Side-chain substitutions in a minibinder designed against a DUF6630 domain-containing protein

The target, a DUF6630 domain-containing protein, was represented by this sequence: MQWVMTDAFRQDLKQLVALLTNRPDLQWMNEMIDHYQWNDAEHDEFEPAYPVSDEELIAFRQVEIIGDLLQPEFMLQIDWNEGVDQLEAGIEDLLLSNFGVNRASFPNMRHYDNRTTIADERVLGDFNRELKKQGFNLANIISGDDNVWIIVYPTTAHSQVEQLMSQLGAELA

The starting design was a minibinder of 68 residues: MKKRLRFKLKVIDIDEETGEIKIFFVDNNEEVTVLDEPIKIPGTNLYTARIKYKGKEYIAIFRDPRYL

Predicted structure:
């Protein structure tokens, strides 16, 4: 049996978290990563329903572990059908709590009608462009469900974030 | 105090013998009992509280204490 939660995977997660925040006190999070154990009972929906390859099962578990550990502290999880105002509020919380940004600039809401959701292809791009002016990137972690998983991080860390995501078996969009 | 959740709630279960940590999310519209007043996690806009769900105690982590 191959464990998904290897020492290398735990180390990569710790390095990722260190790029998603500038807070110096990450011992509590590093301890959660070190002691995290996969719980089949709470993630069992995948195994009984259909056959999957070992590679697909590993990738699914890697993504689920990321979701368990990163949200809500370092990652916003939001429904595809949520309004742009909810996306703005969530990103504002990530920037404030992790990077101390109090007055982030966002796209002008007048560019969107009241029914525009984050499913609109231009929305995340618009947010990313505004965040880049402030030294931050926005990225979407592919979750495989109806939710958009969003992280923010300094633009200077982008290559490191991409490399770590690849090592963790996750895909950025 | 019993609360009906308006959002998915991250909960942590720590095995006292092994120190192993299991994480899951209690779905919105489910009921939990809040066992103590939420405490802000220093340096964040996040809160923690002990909760009871289906007869077991967990540590919850969440962004908005007004809904818990």
């Amino acid at each position: 049996m191959q464990w998904v939660m290897t020492d290398a995977f735990r180390q990569d997660l710790k390095q990722l978290v260190a790029l998603l925040t500038n807070r110096p006190d990450l011992q509590w999070m590093n301890e959660m990563i070190d002691h995290y154990q996969w719980n089949d009972a709470e993630h069992d929906e995948f195994e009984p329903a259909y056959p999957v390859s070992d590679e697909e099962l590993i990738a699914f578990r890697q993504v689920e572990i990321i979701g368990d550990l990163l949200q809500p502290e370092f990652m916003l999880q939001i429904d595809w059908n949520e309004g742009v105002d909810q996306l703005e509020a969530g990103i504002e919380d990530l920037l404030l709590s992790n990077f101390g940004v109090n007055r982030a600039s966002f796209p002008n809401m007048r560019h969107y009608d009241n029914r525009t959701t984050i499913a609109d292809e231009r929305v995340l791009g618009d947010f990313n462009r505004e965040l880049k002016k402030q030294g931050f990137n926005l990225a979407n972690i592919i979750s495989g469900d109806d939710n958009v998983w969003i992280i923010v991080y300094p633009t200077t860390a982008h290559s490191q974030v991409e490399q770590l995501m690849s090592q963790l078996g996750a895909e950025l969009a | 105090m019993k609360k009906r959740l308006r959002f998915k709630l991250k909960v942590i279960d720590i095995d006292e013998e092994t120190g192993e940590i299991k994480i899951f999310f209690v779905d919105n519209n489910e009921e939990v009992t809040v066992l103590d007043e939420p405490i802000k996690i220093p340096g964040t806009n996040l809160y923690t509280a002990r909760i009871k769900y289906k007869g077991k105690e967990y540590i919850a982590i969440f962004r908005d204490p007004r809904y818990l």

The site on the target combined helical residues, including Trp28, Met32, His35, Asp68, Leu69 and Asp93, with loop residues such as Arg23, Gln37 and Gln71 to Glu73. In the starting model, the binder's third strand ran along this surface, with Ile21 forming backbone hydrogen bonds to target His35 and Gln37. Binder Lys10 and Ile12 reached the target from the second strand, and Thr44, Leu46 and Arg63 from loops. All structures and binding outcomes described here were computed predictions, not measurements. Each trial modified the working design, meaning the best design up to that point, and was compared with it.

The first trial changed isoleucine 12 to leucine and threonine 44 to serine, which left the binder's predicted hold on the target tighter. Ile12 had rested against target Met32, whereas Leu12 only grazed it in this model. Thr44 had lain against target Arg23, and the smaller Ser44 met Trp28 instead. Binder Ile41 and Leu46 also gained contact with Trp28, while Ile61 lost contact with target Pro72. Better covering of the tryptophan's broad ring may explain the gain, although neither substitution could be credited alone. Both were carried forward.

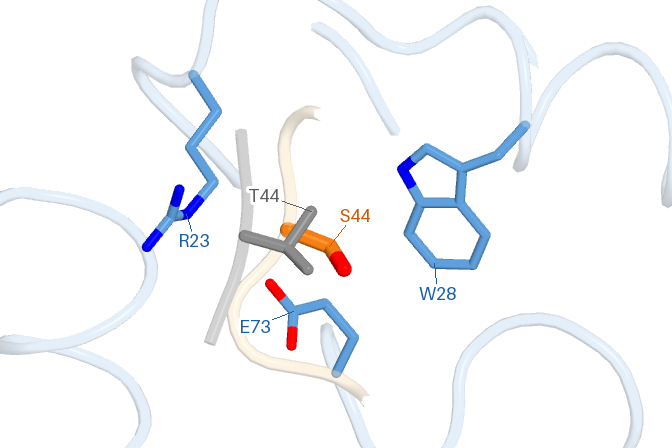
Threonine 44 to serine near target Arg23, Trp28 and Glu73, with the old binder laid onto the new pose, the old side chain in gray, the new one in orange and target residues in blue. Dashes in these pictures mark polar contacts in a single prediction; the text counts only contacts that most of the models share.

Changing arginine 63 to lysine gave what was likely a better binder than the working design. Lys63 preserved the arginine's salt bridge with target Asp93 and its hydrogen bond to the backbone of Pro72, and it additionally packed against Pro72. Elsewhere, binder Ser44 gained a hydrogen bond to target Glu73, and Leu46 lost contact with Trp28. The slimmer lysine may have fitted more closely beside the proline while still supplying a positive charge. It was retained.

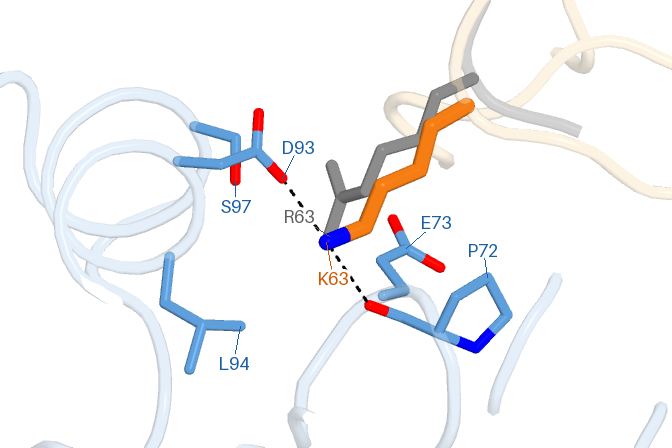
Arginine 63 to lysine, with target Pro72, Glu73, Asp93, Leu94 and Ser97.

The variant combining phenylalanine 25 to methionine with glycine 43 to arginine was predicted to perform far worse than the working design. Phe25 had lain against target Asp68 and Gln71, but Met25 reached only Gln71. Arg43 formed a salt bridge with target Asp25, which the glycine had scarcely touched, and binder Lys10 gained one with Glu73. However, binder Ser44 lost its bond to Glu73 and Leu46 left Pro72. The new charge pairs apparently could not offset the loss of the aromatic ring, of the glycine's backbone freedom, or of both. The pair was discarded.

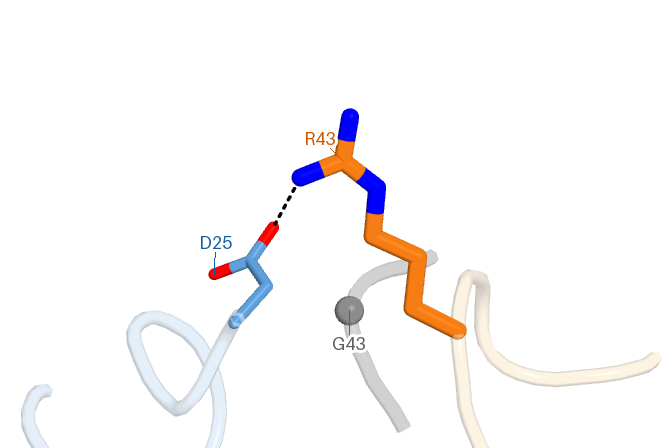
Glycine 43 to arginine beside target Asp25, with the old binder laid onto the new pose.

The computed outcome of changing lysine 10 to methionine was a large loss of binding. Lys10 had donated hydrogen bonds to the backbone of target Asp68, Leu69 and Gln71, and without it the binder could not be placed reliably. Methionine is similar in length but lacks the charged amino group, which suggested that this cluster of backbone oxygens needed a hydrogen-bond donor. The lysine was kept.

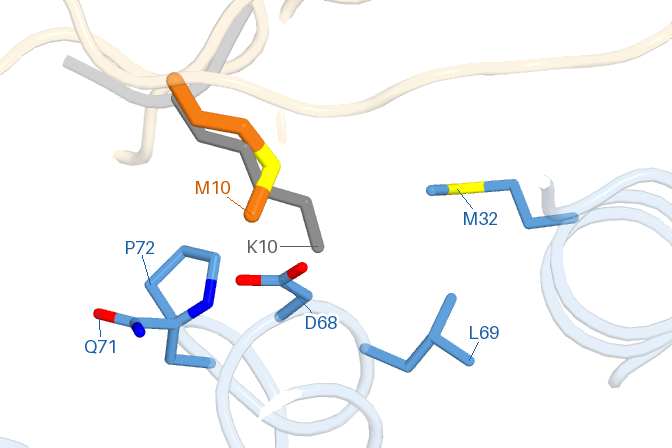
Lysine 10 to methionine, with target Met32, Asp68, Leu69, Gln71 and Pro72.

With leucine 12 changed to glutamate, the binder was predicted to bind much less tightly. In the working design, Leu12 had sat against target Trp28 and Met32, whereas the variant yielded no trustworthy pose. A carboxylate is costly to strip of water, and these largely nonpolar side chains probably offered little in return. The leucine remained.

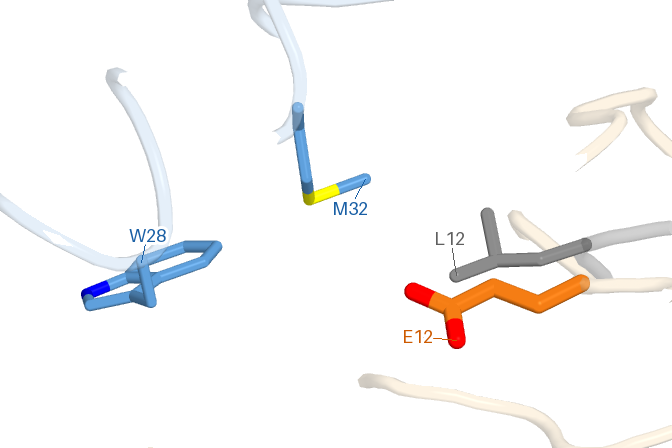
Leucine 12 to glutamate, with target Trp28 and Met32.

When isoleucine 41 was changed to threonine and leucine 46 to tyrosine, predicted binding fell sharply. Ile41 had packed against target Trp28, but the smaller, more polar Thr41 made no consistent contact. Tyr46 exchanged the leucine's contact with target Pro72 for one with Arg23, stayed against Glu73 and hydrogen-bonded to its backbone. Binder Lys10 gained a salt bridge with Glu73, while Ser44 lost its bond there. The added polar interactions may have been poor compensation for lost nonpolar packing, though the two effects could not be separated. Neither substitution was kept.

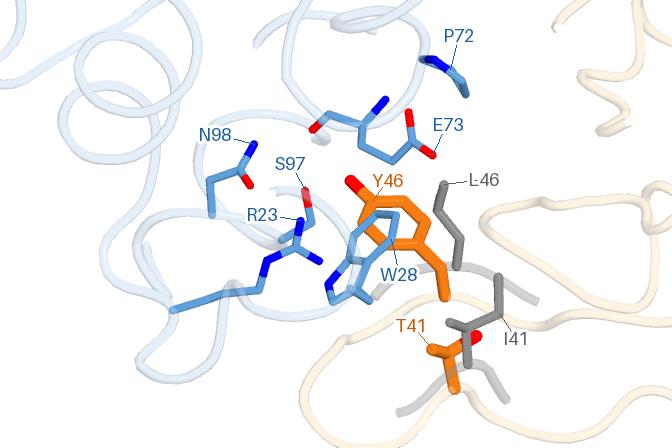
Leucine 46 to tyrosine and isoleucine 41 to threonine, with target Arg23, Trp28, Pro72, Glu73, Ser97 and Asn98.

Changing glutamate 20 to lysine and lysine 22 to valine left the modelled hold on the target about as it was. Lys20 still lay against target Gln37, without the glutamate's hydrogen bond. Val22 kept the lysine's contact with target Asn39 but not with Gln37, and binder Leu46 regained Trp28. These side-chain interactions with Gln37 therefore seemed dispensable, but the working design was not replaced.

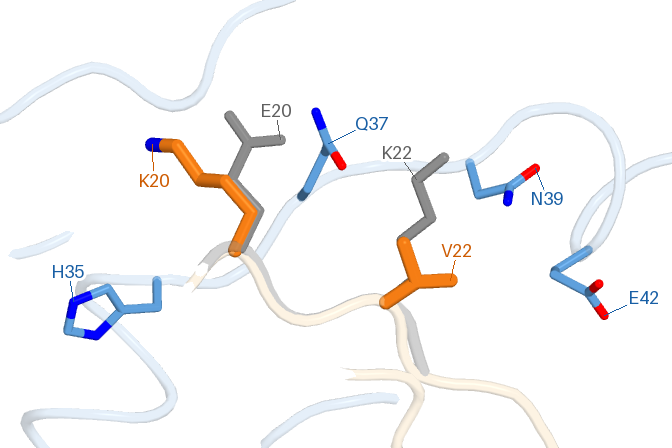
Lysine 22 to valine and glutamate 20 to lysine, with target His35, Gln37, Asn39 and Glu42.

Substituting threonine 48 to serine and tyrosine 67 to aspartate produced a binder likely to be better than the working design. Neither position, one in the fifth strand and the other near the binder's C-terminus, touched the target consistently before or after. Binder Leu46 shifted from target Pro72 to Trp28, and Ser44 lost its hydrogen bond to Glu73. The contacts did not clearly explain the gain, which may have been indirect. Both substitutions were carried forward.

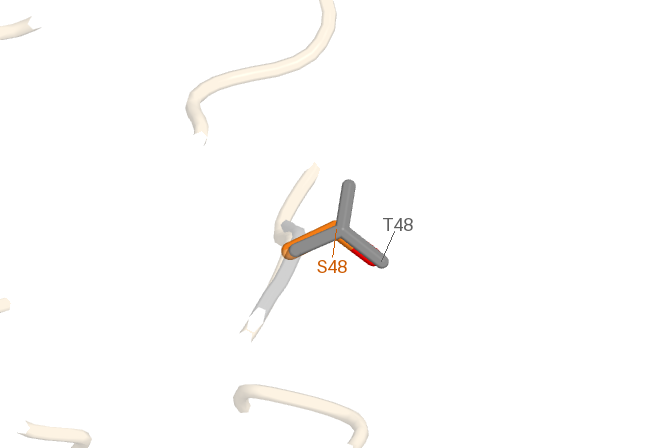
Threonine 48 to serine, with no target residue close enough to be drawn.

The variant with aspartate 36 changed to serine and arginine 66 to glycine was predicted to perform on par with the working design. Both binder positions lay in loops and had no stable target contact in either form, which was consistent with the neutral result. The pair was not adopted.

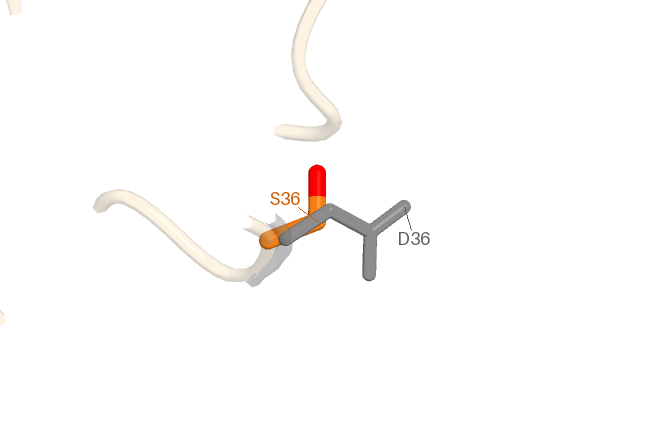
Aspartate 36 to serine, with no target residue near enough to be shown.

The expected outcome of asparagine 28 to lysine together with isoleucine 41 to valine was no real change in binding. Binder position 28 remained clear of the interface, and Val41 packed against target Trp28 as the isoleucine had. Valine is close in size to the threonine tried earlier but wholly nonpolar, so hydrophobic character may have mattered more here than length. The working design stayed as it was.

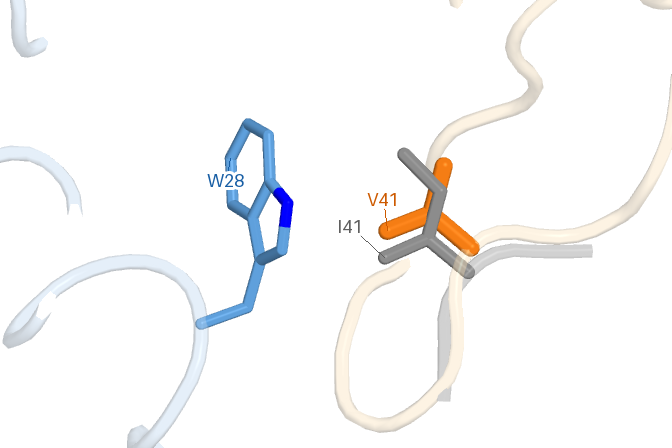
Isoleucine 41 to valine beside target Trp28.

With leucine 12 changed to tyrosine and asparagine 45 to lysine, the binder appeared in the prediction to bind far less tightly. Leu12 had contacted target Met32. Asn45 had nestled among target Arg23, Glu73 and Ser97, bonding through its own backbone to Glu73 and also bonding to the backbone of Ser97. The variant had no dependable pose, so its contacts could not be read. Either larger side chain might have crowded its site, and both were dropped.

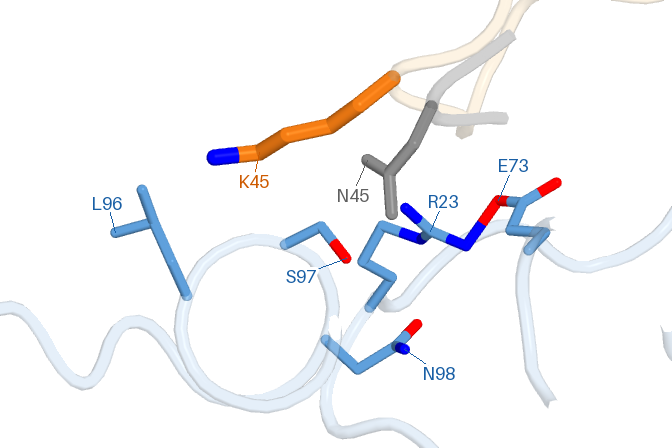
Asparagine 45 to lysine, with target Arg23, Glu73, Leu96, Ser97 and Asn98.

On changing isoleucine 21 to glutamate and asparagine 45 to glutamate, computed binding dropped steeply. Glu21 retained the backbone pairing with target His35 and Gln37 but lost the isoleucine's packing against Met32. Glu45 kept its backbone bond to target Glu73 and still touched Ser97, but lost the bond to Ser97 and the packing against Arg23 and Glu73. Binder Lys22 also left Gln37, while Ser44 regained its bond to Glu73. Backbone pairing alone seemed insufficient once the side chains fitted poorly, and added negative charge may have been unwelcome on this acidic target. The pair was set aside.

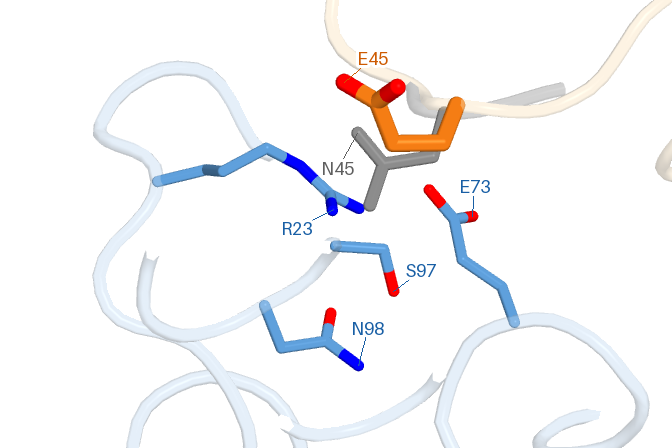
Asparagine 45 to glutamate, with target Arg23, Glu73, Ser97 and Asn98.

Changing phenylalanine 25 to leucine left the predicted hold on the target looser. Phe25 had packed against target Gln71, whereas Leu25 merely brushed Gln71 and Gln77. Together with the earlier methionine variant, this suggested that a flat aromatic ring covered the surface better than an aliphatic side chain. The phenylalanine was kept.

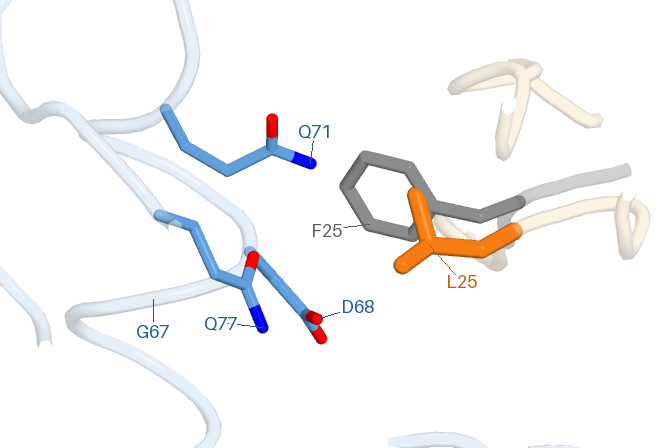
Phenylalanine 25 to leucine, with target Gly67, Asp68, Gln71 and Gln77.

The combination of leucine 12 to valine and isoleucine 41 to lysine gave what was likely a much poorer binder. The shorter Val12 hardly reached target Met32, and Lys41 still lay against Trp28 but brought a charge to it. Binder Ser44 gained a bond to target Glu73, and the bond from Asn45 to Ser97 moved off that residue's backbone. Either substitution could have weakened the nonpolar patch, and neither was retained.

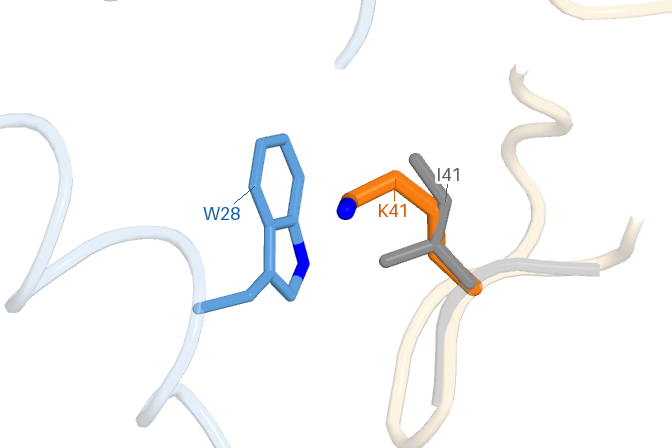
Isoleucine 41 to lysine beside target Trp28.

The variant with serine 44 changed to aspartate was predicted to perform far worse than the working design. Ser44 had only skimmed target Arg23, Trp28 and Glu73, but Asp44 placed a negative charge close to that of Glu73. Neighbouring binder Asn45 lost both its backbone bond and its packing with Glu73, and Ile23 lost contact with target Met32. Charge repulsion probably displaced the loop, and the serine was kept.

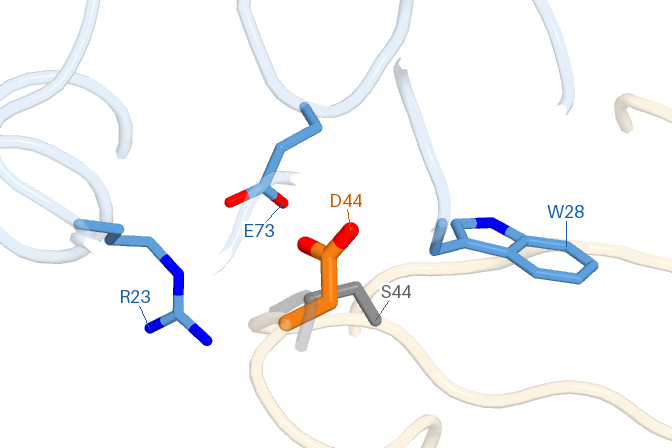
Serine 44 to aspartate, with target Arg23, Trp28 and Glu73.

The best design overall emerged from the eighth trial. It carried Leu12, Ser44, Ser48, Lys63 and Asp67, had a confidently modelled interface, and was predicted to bind far better than the starting design. Its sequence was: MKKRLRFKLKVLDIDEETGEIKIFFVDNNEEVTVLDEPIKIPGSNLYSARIKYKGKEYIAIFKDPRDL

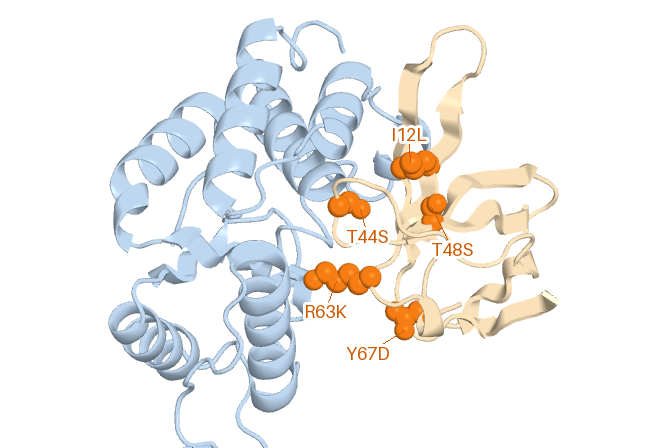
The whole final complex, with the target in pale blue, the binder in pale orange and the side chains that differ from the start as orange spheres.

Taken together, the predictions favored a binder whose third strand paired with target His35 and Gln37 and was supported by nonpolar packing. In the final model, binder Leu12, Ile21 and Ile23 covered target Met32, while Ile41, Leu46 and Ile61 covered Trp28, with valine tolerated at position 41. Single substitutions supported lysine at position 10 for the backbone oxygens of target Asp68, Leu69 and Gln71, phenylalanine at 25 against Gln71, and lysine at 63 between Pro72 and Asp93. A small neutral residue suited position 44, and asparagine appeared to suit 45, although it was only ever replaced alongside another residue. Binder positions 20, 22, 28, 36 and 66 accepted the changes tried. The predictions argued against charge facing the target's Trp28 and Met32 patch, acidic side chains beside its Glu73, and trading close packing for additional salt bridges.